# Side-chain edits to a minibinder against peptide deformylase

An arginine, one residue from the end of the target chain, puts a long, positively charged side chain on a strand of the binding site. Two lysines lie on the same stretch, and the site also includes a group of isoleucines and a valine. The target is peptide deformylase from Desulfitobacterium hafniense, and the binder is a 94-residue minibinder that meets it mainly through four strands.

Target sequence: MAIYQIVEIGSEVLREKAVPVKEITPNIEKLLDNMLDTLYDANGVGLAAPQVGVSKRVVVIDVGEGPIELINPVIIAKEGEDLDDEGCLSIPGITGQVARAAKVKVEALNRQGELQVIEGEGLLARCLQHEIDHLEGILFVDKAKKTQRR

Starting binder sequence: GFREALYRKVKPYVAEAILKELRKARRRHGVDPDEEPEYSEIHPMERESVIIFLVLRYHDIVVLYYIDEKTGKPVVVVRIEPNKDGGSRGSRSR

The two are predicted to dock like this:
Amino acid sequence: MAIYQIVEIGSEVLREKAVPVKEITPNIEKLLDNMLDTLYDANGVGLAAPQVGVSKRVVVIDVGEGPIELINPVIIAKEGEDLDDEGCLSIPGITGQVARAAKVKVEALNRQGELQVIEGEGLLARCLQHEIDHLEGILFVDKAKKTQRR
Amino acid sequence: GFREALYRKVKPYVAEAILKELRKARRRHGVDPDEEPEYSEIHPMERESVIIFLVLRYHDIVVLYYIDEKTGKPVVVVRIEPNKDGGSRGSRSR
């Protein structure tokens, strides 16, 4: 189990389109374990593999209800709109107000390679959209309407 | 370069305020005030707010420009830190 160094804005990996996982190998399982350890160490609610320097479509989330592990996630439905503040472990000291869909439905593989469907609302919906954006090289500052120093 | 990109994305008086405070902060931190960043992102937002990310050879810089809600006056904040890897990550401008 290891704590990764979180990559900050300015690094090219955060602006790349992440590569799909073709096979869930022991290395992918280890990546998930280490990403969760890193997420908890940083007291975050979500983390995408590009944020730890790995350009793969892997996301981990925990909004207080236990870990959710997402391999090759795709948003398949969006509903509503919610405007709220976001921060990012890769952009320390900055928050911004971002409009997101209020509810989302996401398809992804779990670590066993099984299809899962996650229906998110509130913080989970926001976190899902935020983390999946990382896989496209999109950061919340690309979408923020307002910001200020914190 | 970065200066020209900034003037293309924000109003001249915003760019001038940012450039002035950026040069001052670089001097205070012992960073060449004229060094061209190897990577930059300029993010204008609503109400004239701007976030700027610069990567220099040995330093990362974040600039915030916004209008203070209470005073109605512009605020420029510059944060300069050494690169974590001590090296270049690339040179780009947006």

All structures and effects on binding here are computed from a predicted interface, not measured. Each candidate is an edited copy of the current lead, the best binder up to that point.

## The binder's first two strands and the loop between them

Candidate 1 changes histidine 43 to phenylalanine. On the binder's first strand, His43 rests against the target's Val141 and Asp142. The predicted effect is a looser hold on the target. No reliable pose emerges, so the new contacts are unknown. Phenylalanine keeps a ring but lacks histidine's polar nitrogens, which may suit a spot beside an aspartate.

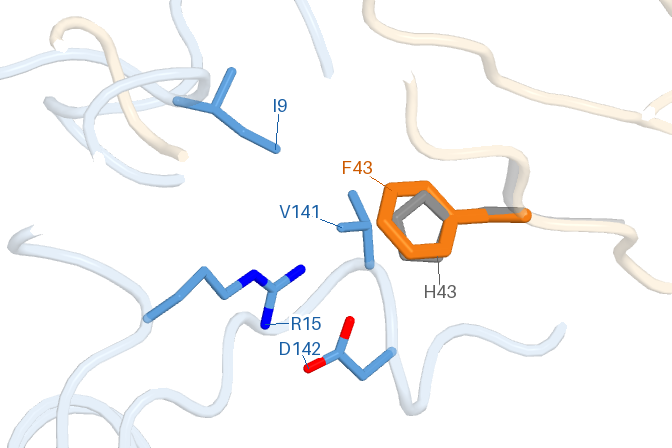
Histidine 43 to phenylalanine, overlaid on the earlier pose, with the old side chain gray, the new one orange, and target Ile9, Arg15, Val141 and Asp142 blue. These views use one predicted model apiece and draw its polar contacts as dashes; the discussion ignores those that don't recur across predictions.

Candidate 2 changes valine 55 to threonine, where the binder's second strand lies against target Gly10. Applied to the current lead, the edit is predicted to disfavor binding. The complex cannot be placed with confidence. The two side chains are nearly the same size, so the likely cost is a hydroxyl where a methyl group sat.

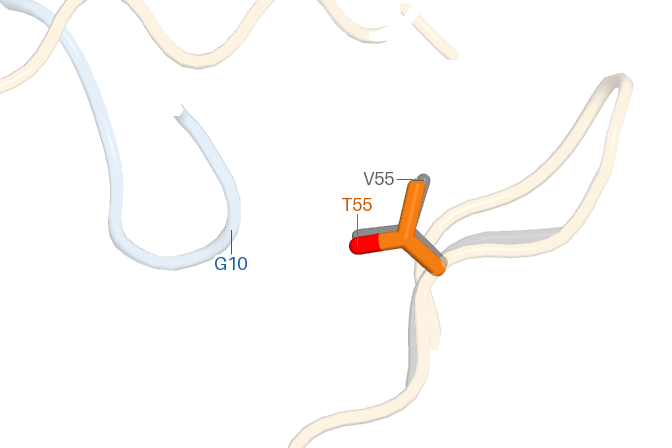
Valine 55 to threonine, overlaid on the earlier pose, beside target Gly10.

Candidate 3 changes arginine 47 to aspartate. In the loop between these strands, Arg47 sits close to another positive charge, target Lys146. Incorporating the edit is expected to boost affinity, and this candidate becomes the current lead. Asp47 lies against that lysine, while binder Glu46 gains a salt bridge to target Lys145 and binder Met45 trades contact with target Val141 for Lys145. Replacing repulsion with attraction probably helps the loop settle beside the lysine pair.

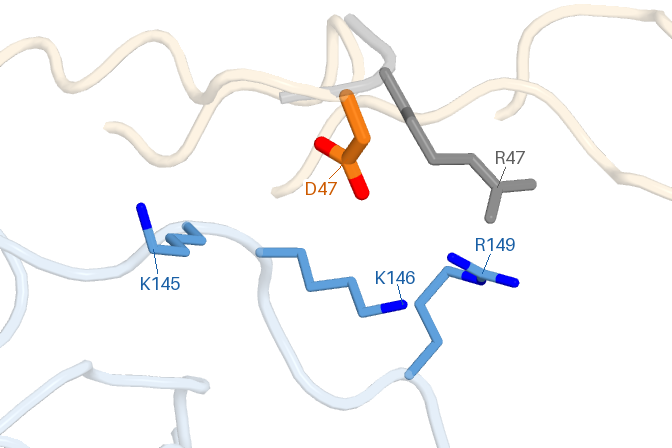
Arginine 47 to aspartate, with target Lys145, Lys146 and Arg149.

## The target's terminal strand and nonpolar patch

Candidate 4 changes valine 77 to glutamate on the fourth strand. Val77 touches target Arg149 in the starting design but has no steady partner in the current lead. With this edit, the current lead is predicted to be outperformed, so Glu77 is carried forward. It lies against target Arg149 and forms a salt bridge with it, although binder Ile51 loses contact with target Thr147. The new charge pair is the likely gain.

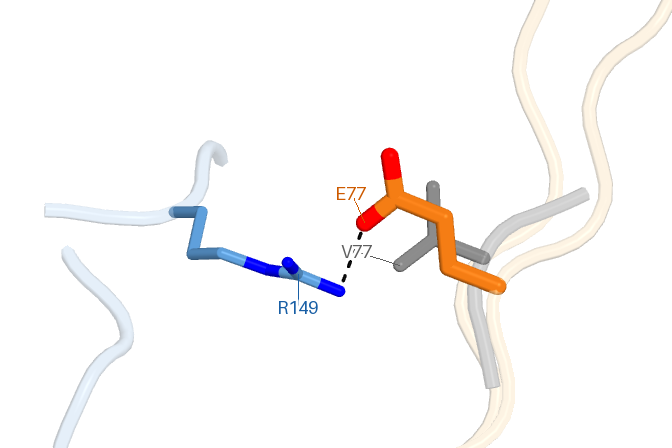
Valine 77 to glutamate, with target Arg149.

Candidate 5 changes glutamate 46 to tryptophan and phenylalanine 53 to tryptophan. Glu46 meets target Lys145 through packing, a salt bridge and a backbone-to-backbone hydrogen bond, while Phe53 sits on target Ile9 and Ile91. Judged against the current lead, the variant's modelled hold is far looser. It has no dependable pose. Lost charge pairing and crowding by the large rings are both plausible, and neither edit can be blamed alone.

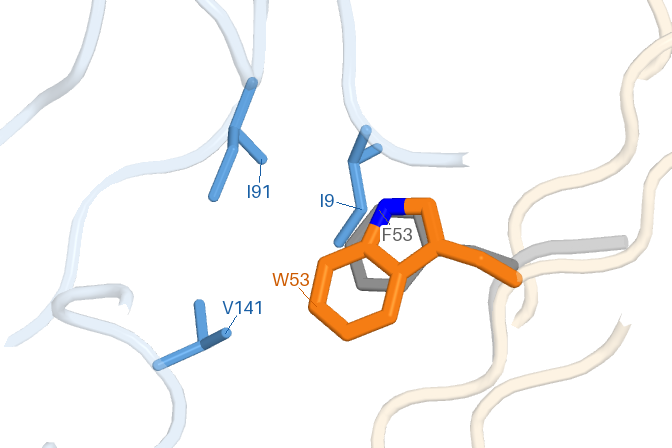
Phenylalanine 53 to tryptophan, with target Ile9, Ile91 and Val141.

Candidate 6 changes methionine 45 to phenylalanine. From the first strand, Met45 lies along target Lys145, Lys146 and Thr147. Computed affinity after the edit stands about level with that of the current lead, which keeps methionine. The ring retains those contacts and adds target Ala144. Elsewhere, binder Phe53 reaches target Ile94, and binder Arg79 approaches the like charge of target Arg149. Position 45 seems to have room for another hydrophobic shape.

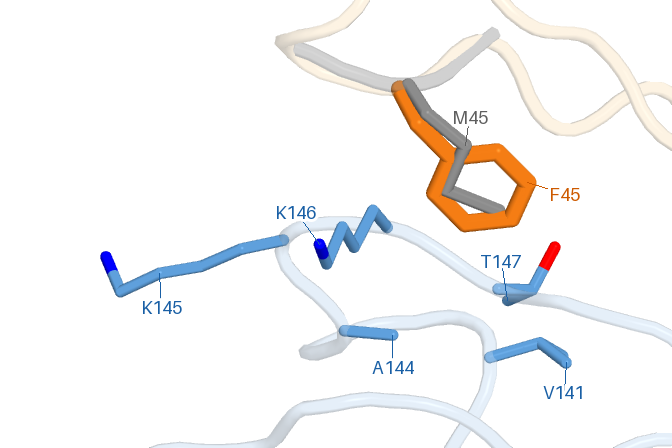
Methionine 45 to phenylalanine, with target Val141 and Ala144 through Thr147.

Candidate 7 changes glutamate 41 to isoleucine. Also on the first strand, Glu41 touches target Ile9 and forms a salt bridge with target Arg15, though it lies near the target's acidic Asp142. The predicted effect on the binder's hold is a severe loosening, and no trustworthy pose results. Isoleucine could offer nonpolar packing but cannot pair with arginine, which suggests that the salt bridge outweighs the nearby repulsion.

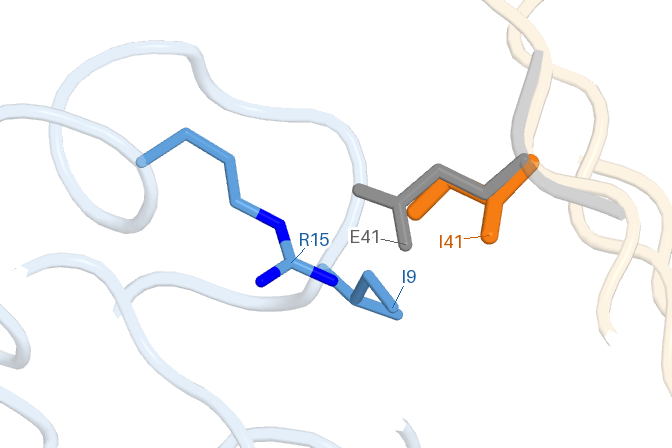
Glutamate 41 to isoleucine, overlaid on the earlier pose, with target Ile9 and Arg15.

Candidate 8 changes isoleucine 51 to glycine, where the second strand rests on target Ile94. Applied to the current lead, this strongly disfavors predicted binding. Gly51 only grazes target Thr147. Binder Glu77 stops packing against target Arg149, and binder Arg79 moves against that arginine despite their like charges. Removing the side chain probably leaves a hydrophobic gap, and glycine may also make the strand less stable.

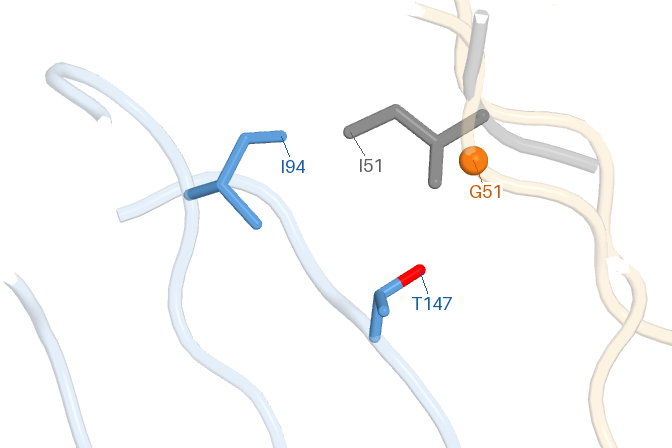
Isoleucine 51 to glycine, with target Ile94 and Thr147.

Candidate 9 changes glutamate 77 to alanine, at the residue salt-bridged to target Arg149. Incorporating it is expected to reduce affinity. Ala77 makes no lasting contact with the target. Binder Phe53 gains target Ile94, while binder Met45 loses target Lys146. Both alanine and valine rank below glutamate here, supporting the inference that reach and negative charge matter.

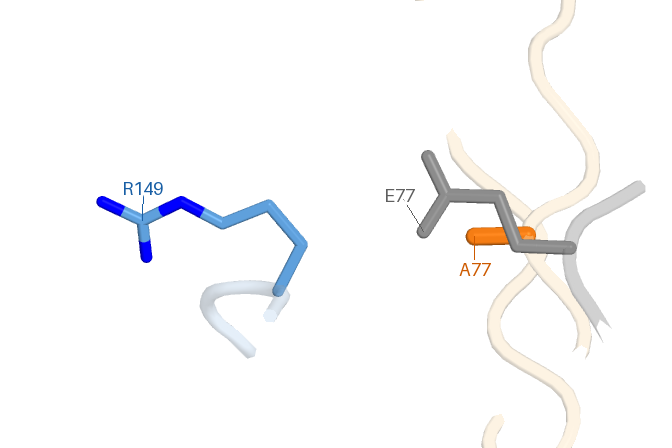
Glutamate 77 to alanine, with target Arg149.

## Around the target's Ile9, Arg15 and Val141

Candidate 10 changes histidine 43 to tyrosine and aspartate 47 to glutamate. In the current lead, His43 contacts target Val141, and Asp47 only brushes target Lys145 and Lys146. If both edits go ahead, the current lead is predicted to remain much the better binder. The variant's placement is uncertain. Since phenylalanine also fares worse at position 43, the larger ring is a reasonable suspect, but the longer acid at 47 is never tested alone.

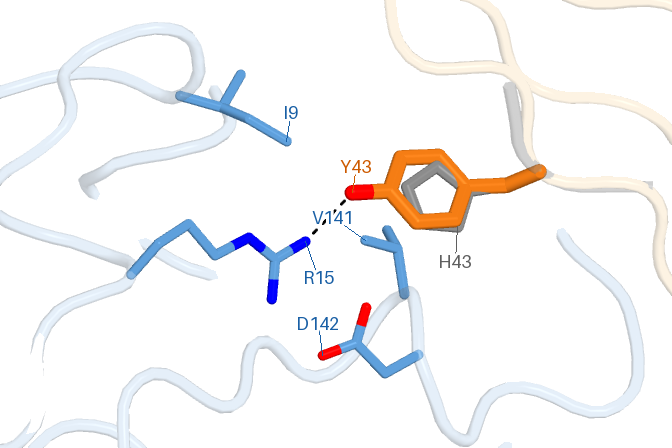
Histidine 43 to tyrosine, with target Ile9, Arg15, Val141 and Asp142.

Candidate 11 changes glutamate 41 to arginine and arginine 79 to lysine. Glu41 pairs with target Arg15, and Arg79, on the fourth strand, skims target Pro92. Against the current lead, this variant's computed hold is far looser, with no convincing pose. A positive charge facing target Arg15 could explain the drop, consistent with the isoleucine result at 41, though the lysine may contribute.

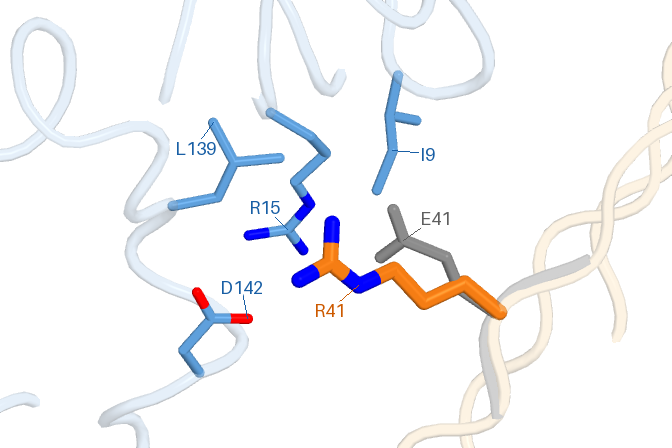
Glutamate 41 to arginine, overlaid on the earlier pose, with target Ile9, Arg15, Leu139 and Asp142.

Candidate 12 changes phenylalanine 53 to methionine. The ring extends from the second strand onto target Ile9 and Ile91. Predicted affinity afterward stands far below that of the current lead, and the contacts cannot be reliably assigned. Methionine is also hydrophobic, so the patch seems to call for the particular size and flat, rigid shape of phenylalanine.

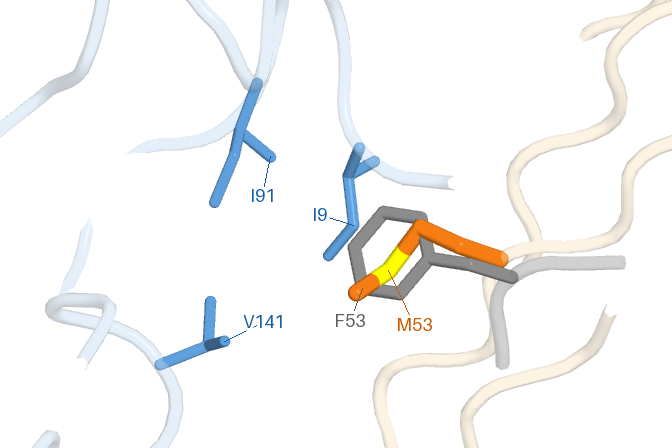
Phenylalanine 53 to methionine, with target Ile9, Ile91 and Val141.

Candidate 13 changes glutamate 41 to glutamine and arginine 94 to tyrosine. Both old residues form salt bridges, Glu41 with target Arg15 and the binder's terminal Arg94 with target Glu12. The modelled effect is a far looser hold, without a settled pose. Glutamine keeps glutamate's shape but not its charge, which fits the other results at 41. Both salt bridges are removed at once, however, so their shares are unknown.

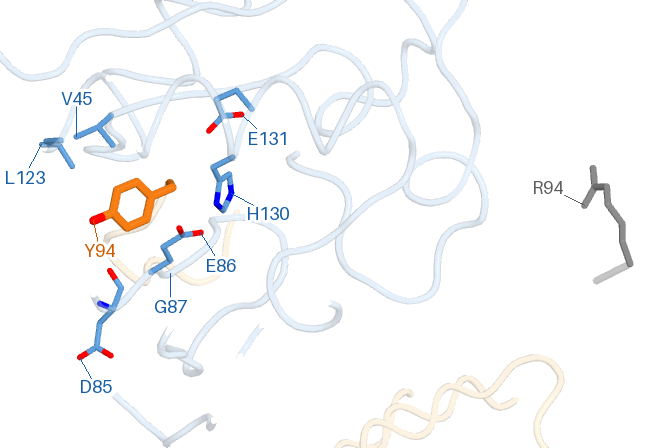
Arginine 94 to tyrosine, overlaid on the earlier pose, with target residues including Val45, Glu86, His130 and Glu131.

## Along the target's Thr147 and Arg149, and the binder's tail

Candidate 14 changes serine 49 to glutamine and arginine 79 to glutamate. Ser49, on the second strand, has no consistent target contact, and Arg79 lightly touches target Pro92. Applied to the current lead, the pair is predicted to favor binding, and both edits are carried forward. Gln49 lies against target Lys146 and Thr147, hydrogen bonding to the threonine's backbone and side chain. Glu79 forms a salt bridge with target Arg149, and binder Met45 regains target Val141. Longer polar reach and complementary charge could each help, but no candidate separates them.

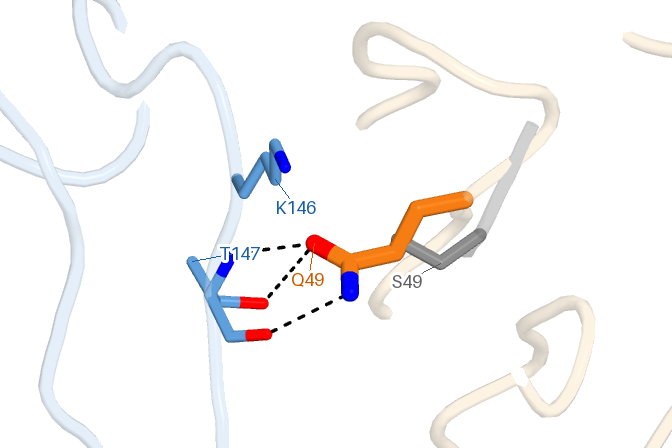
Serine 49 to glutamine, with target Lys146 and Thr147.

Candidate 15 changes leucine 64 to asparagine and arginine 92 to lysine. Leu64, on the third strand, grazes target Thr147, Gln148 and Arg149, while Arg92 in the binder's tail has no steady partner. Incorporating both is expected to leave affinity about the same, and neither is kept. Asn64 brushes target Arg149, and Lys92 remains unengaged. Binder Phe53 picks up target Ile94 as binder Gln49 loses target Lys146. Both edited positions appear peripheral.

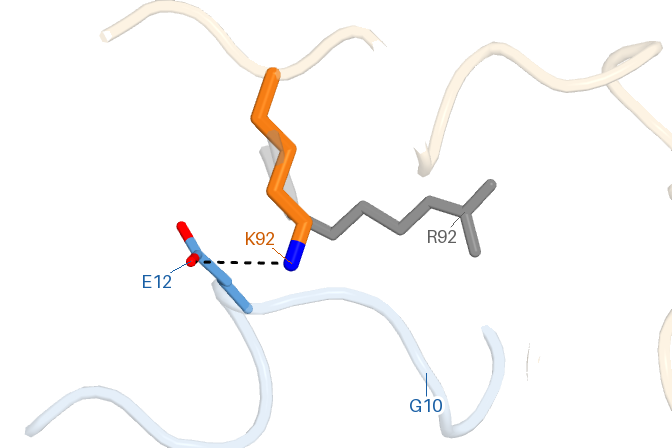
Arginine 92 to lysine, with the old binder overlaid on the new pose, near target Gly10 and Glu12.

Candidate 16 changes serine 91 to aspartate, at another tail position without a stable target contact. If it goes ahead, the current lead is predicted to be roughly matched, so serine stays. Asp91 finds no partner either. Binder Arg89 gains contact with target Ser11, and binder Gln49 loses target Lys146. The added charge probably remains in solvent.

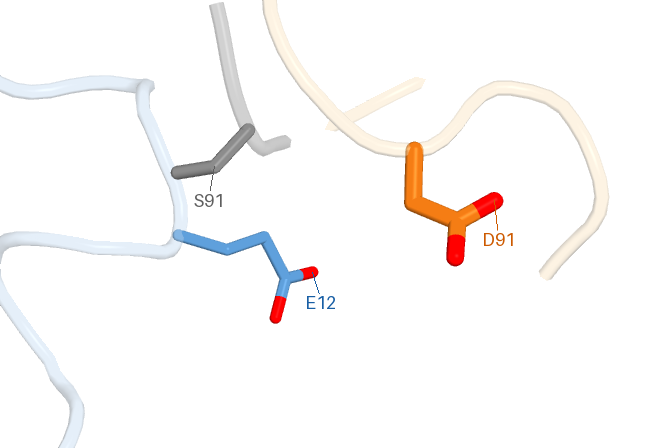
Serine 91 to aspartate, with the old binder overlaid on the new pose, near target Glu12.

## Packing against the target's Val141

Candidate 17 changes methionine 45 to leucine. Met45 now spans target Val141 and Ala144 through Thr147. Judged against the current lead, the variant's predicted hold is neither clearly firmer nor looser, and the edit is not kept. Leu45 touches only target Lys146 and Thr147. Together with the phenylalanine result, this suggests that the exact footprint of the hydrophobic side chain matters little here.

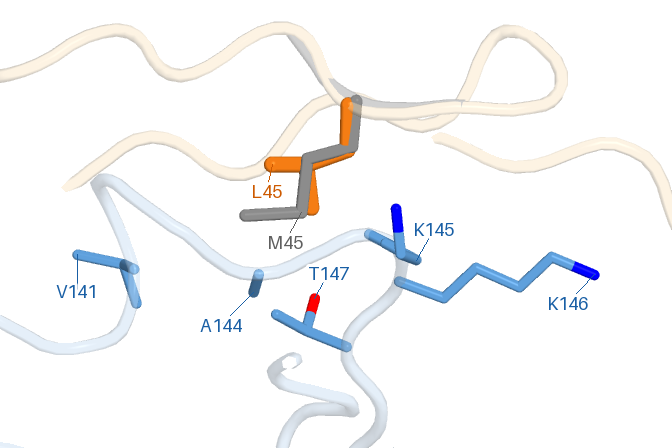
Methionine 45 to leucine, with target Val141 and Ala144 through Thr147.

Candidate 18 changes phenylalanine 53 to methionine and aspartate 85 to glutamine. Phe53 sits against target Ile9, Ile91 and Val141, while Asp85, in a binder loop, just reaches target Gln5. Computed affinity after these edits stands far below that of the current lead, and no credible pose is found. Methionine 53 alone gives a large drop in an earlier lead, so it is the likelier cause.

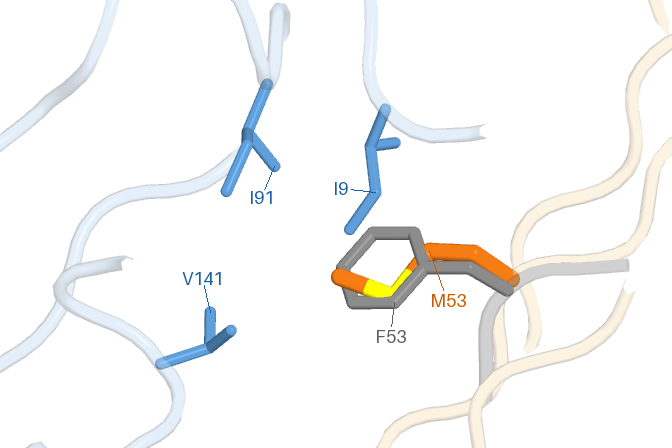
Phenylalanine 53 to methionine, beside target Ile9, Ile91 and Val141.

## The whole interface

Candidate 14 is the best design overall, with predicted binding far better than the start. It carries arginine 47 to aspartate, serine 49 to glutamine, valine 77 to glutamate and arginine 79 to glutamate.

Final binder sequence: GFREALYRKVKPYVAEAILKELRKARRRHGVDPDEEPEYSEIHPMEDEQVIIFLVLRYHDIVVLYYIDEKTGKPVVEVEIEPNKDGGSRGSRSR

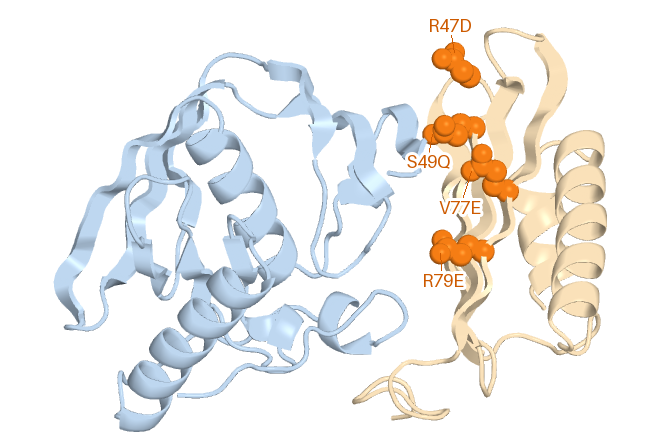
The whole final complex, with the target pale blue, the binder pale orange, and side chains that differ from the start as orange spheres.

The predictions favor a binder that answers the target's positive charges with acids. Binder Glu41 pairs with target Arg15, binder Glu46 and Asp47 with target Lys145 and Lys146, and binder Glu77 and Glu79 with target Arg149. Single edits support the acids at 41, 47 and 77. The evidence for those at 46 and 79, and for a glutamine at 49 hydrogen bonding to target Thr147, comes from paired edits.

They also favor closely fitted packing: binder Phe53 on target Ile9, Ile91 and Val141, binder Ile51 on target Ile94, binder Val55 near target Gly10, and the small polar ring of binder His43 beside target Val141 and Asp142. Binder position 45 accepts methionine, leucine or phenylalanine, and positions 64, 91 and 92 tolerate the edits tried. In the binder, the predictions argue against a positive charge at 47, removing the acid at 41 or 77, a larger ring at 43, glycine at 51, threonine at 55, and trading the ring at 53 for a flexible chain.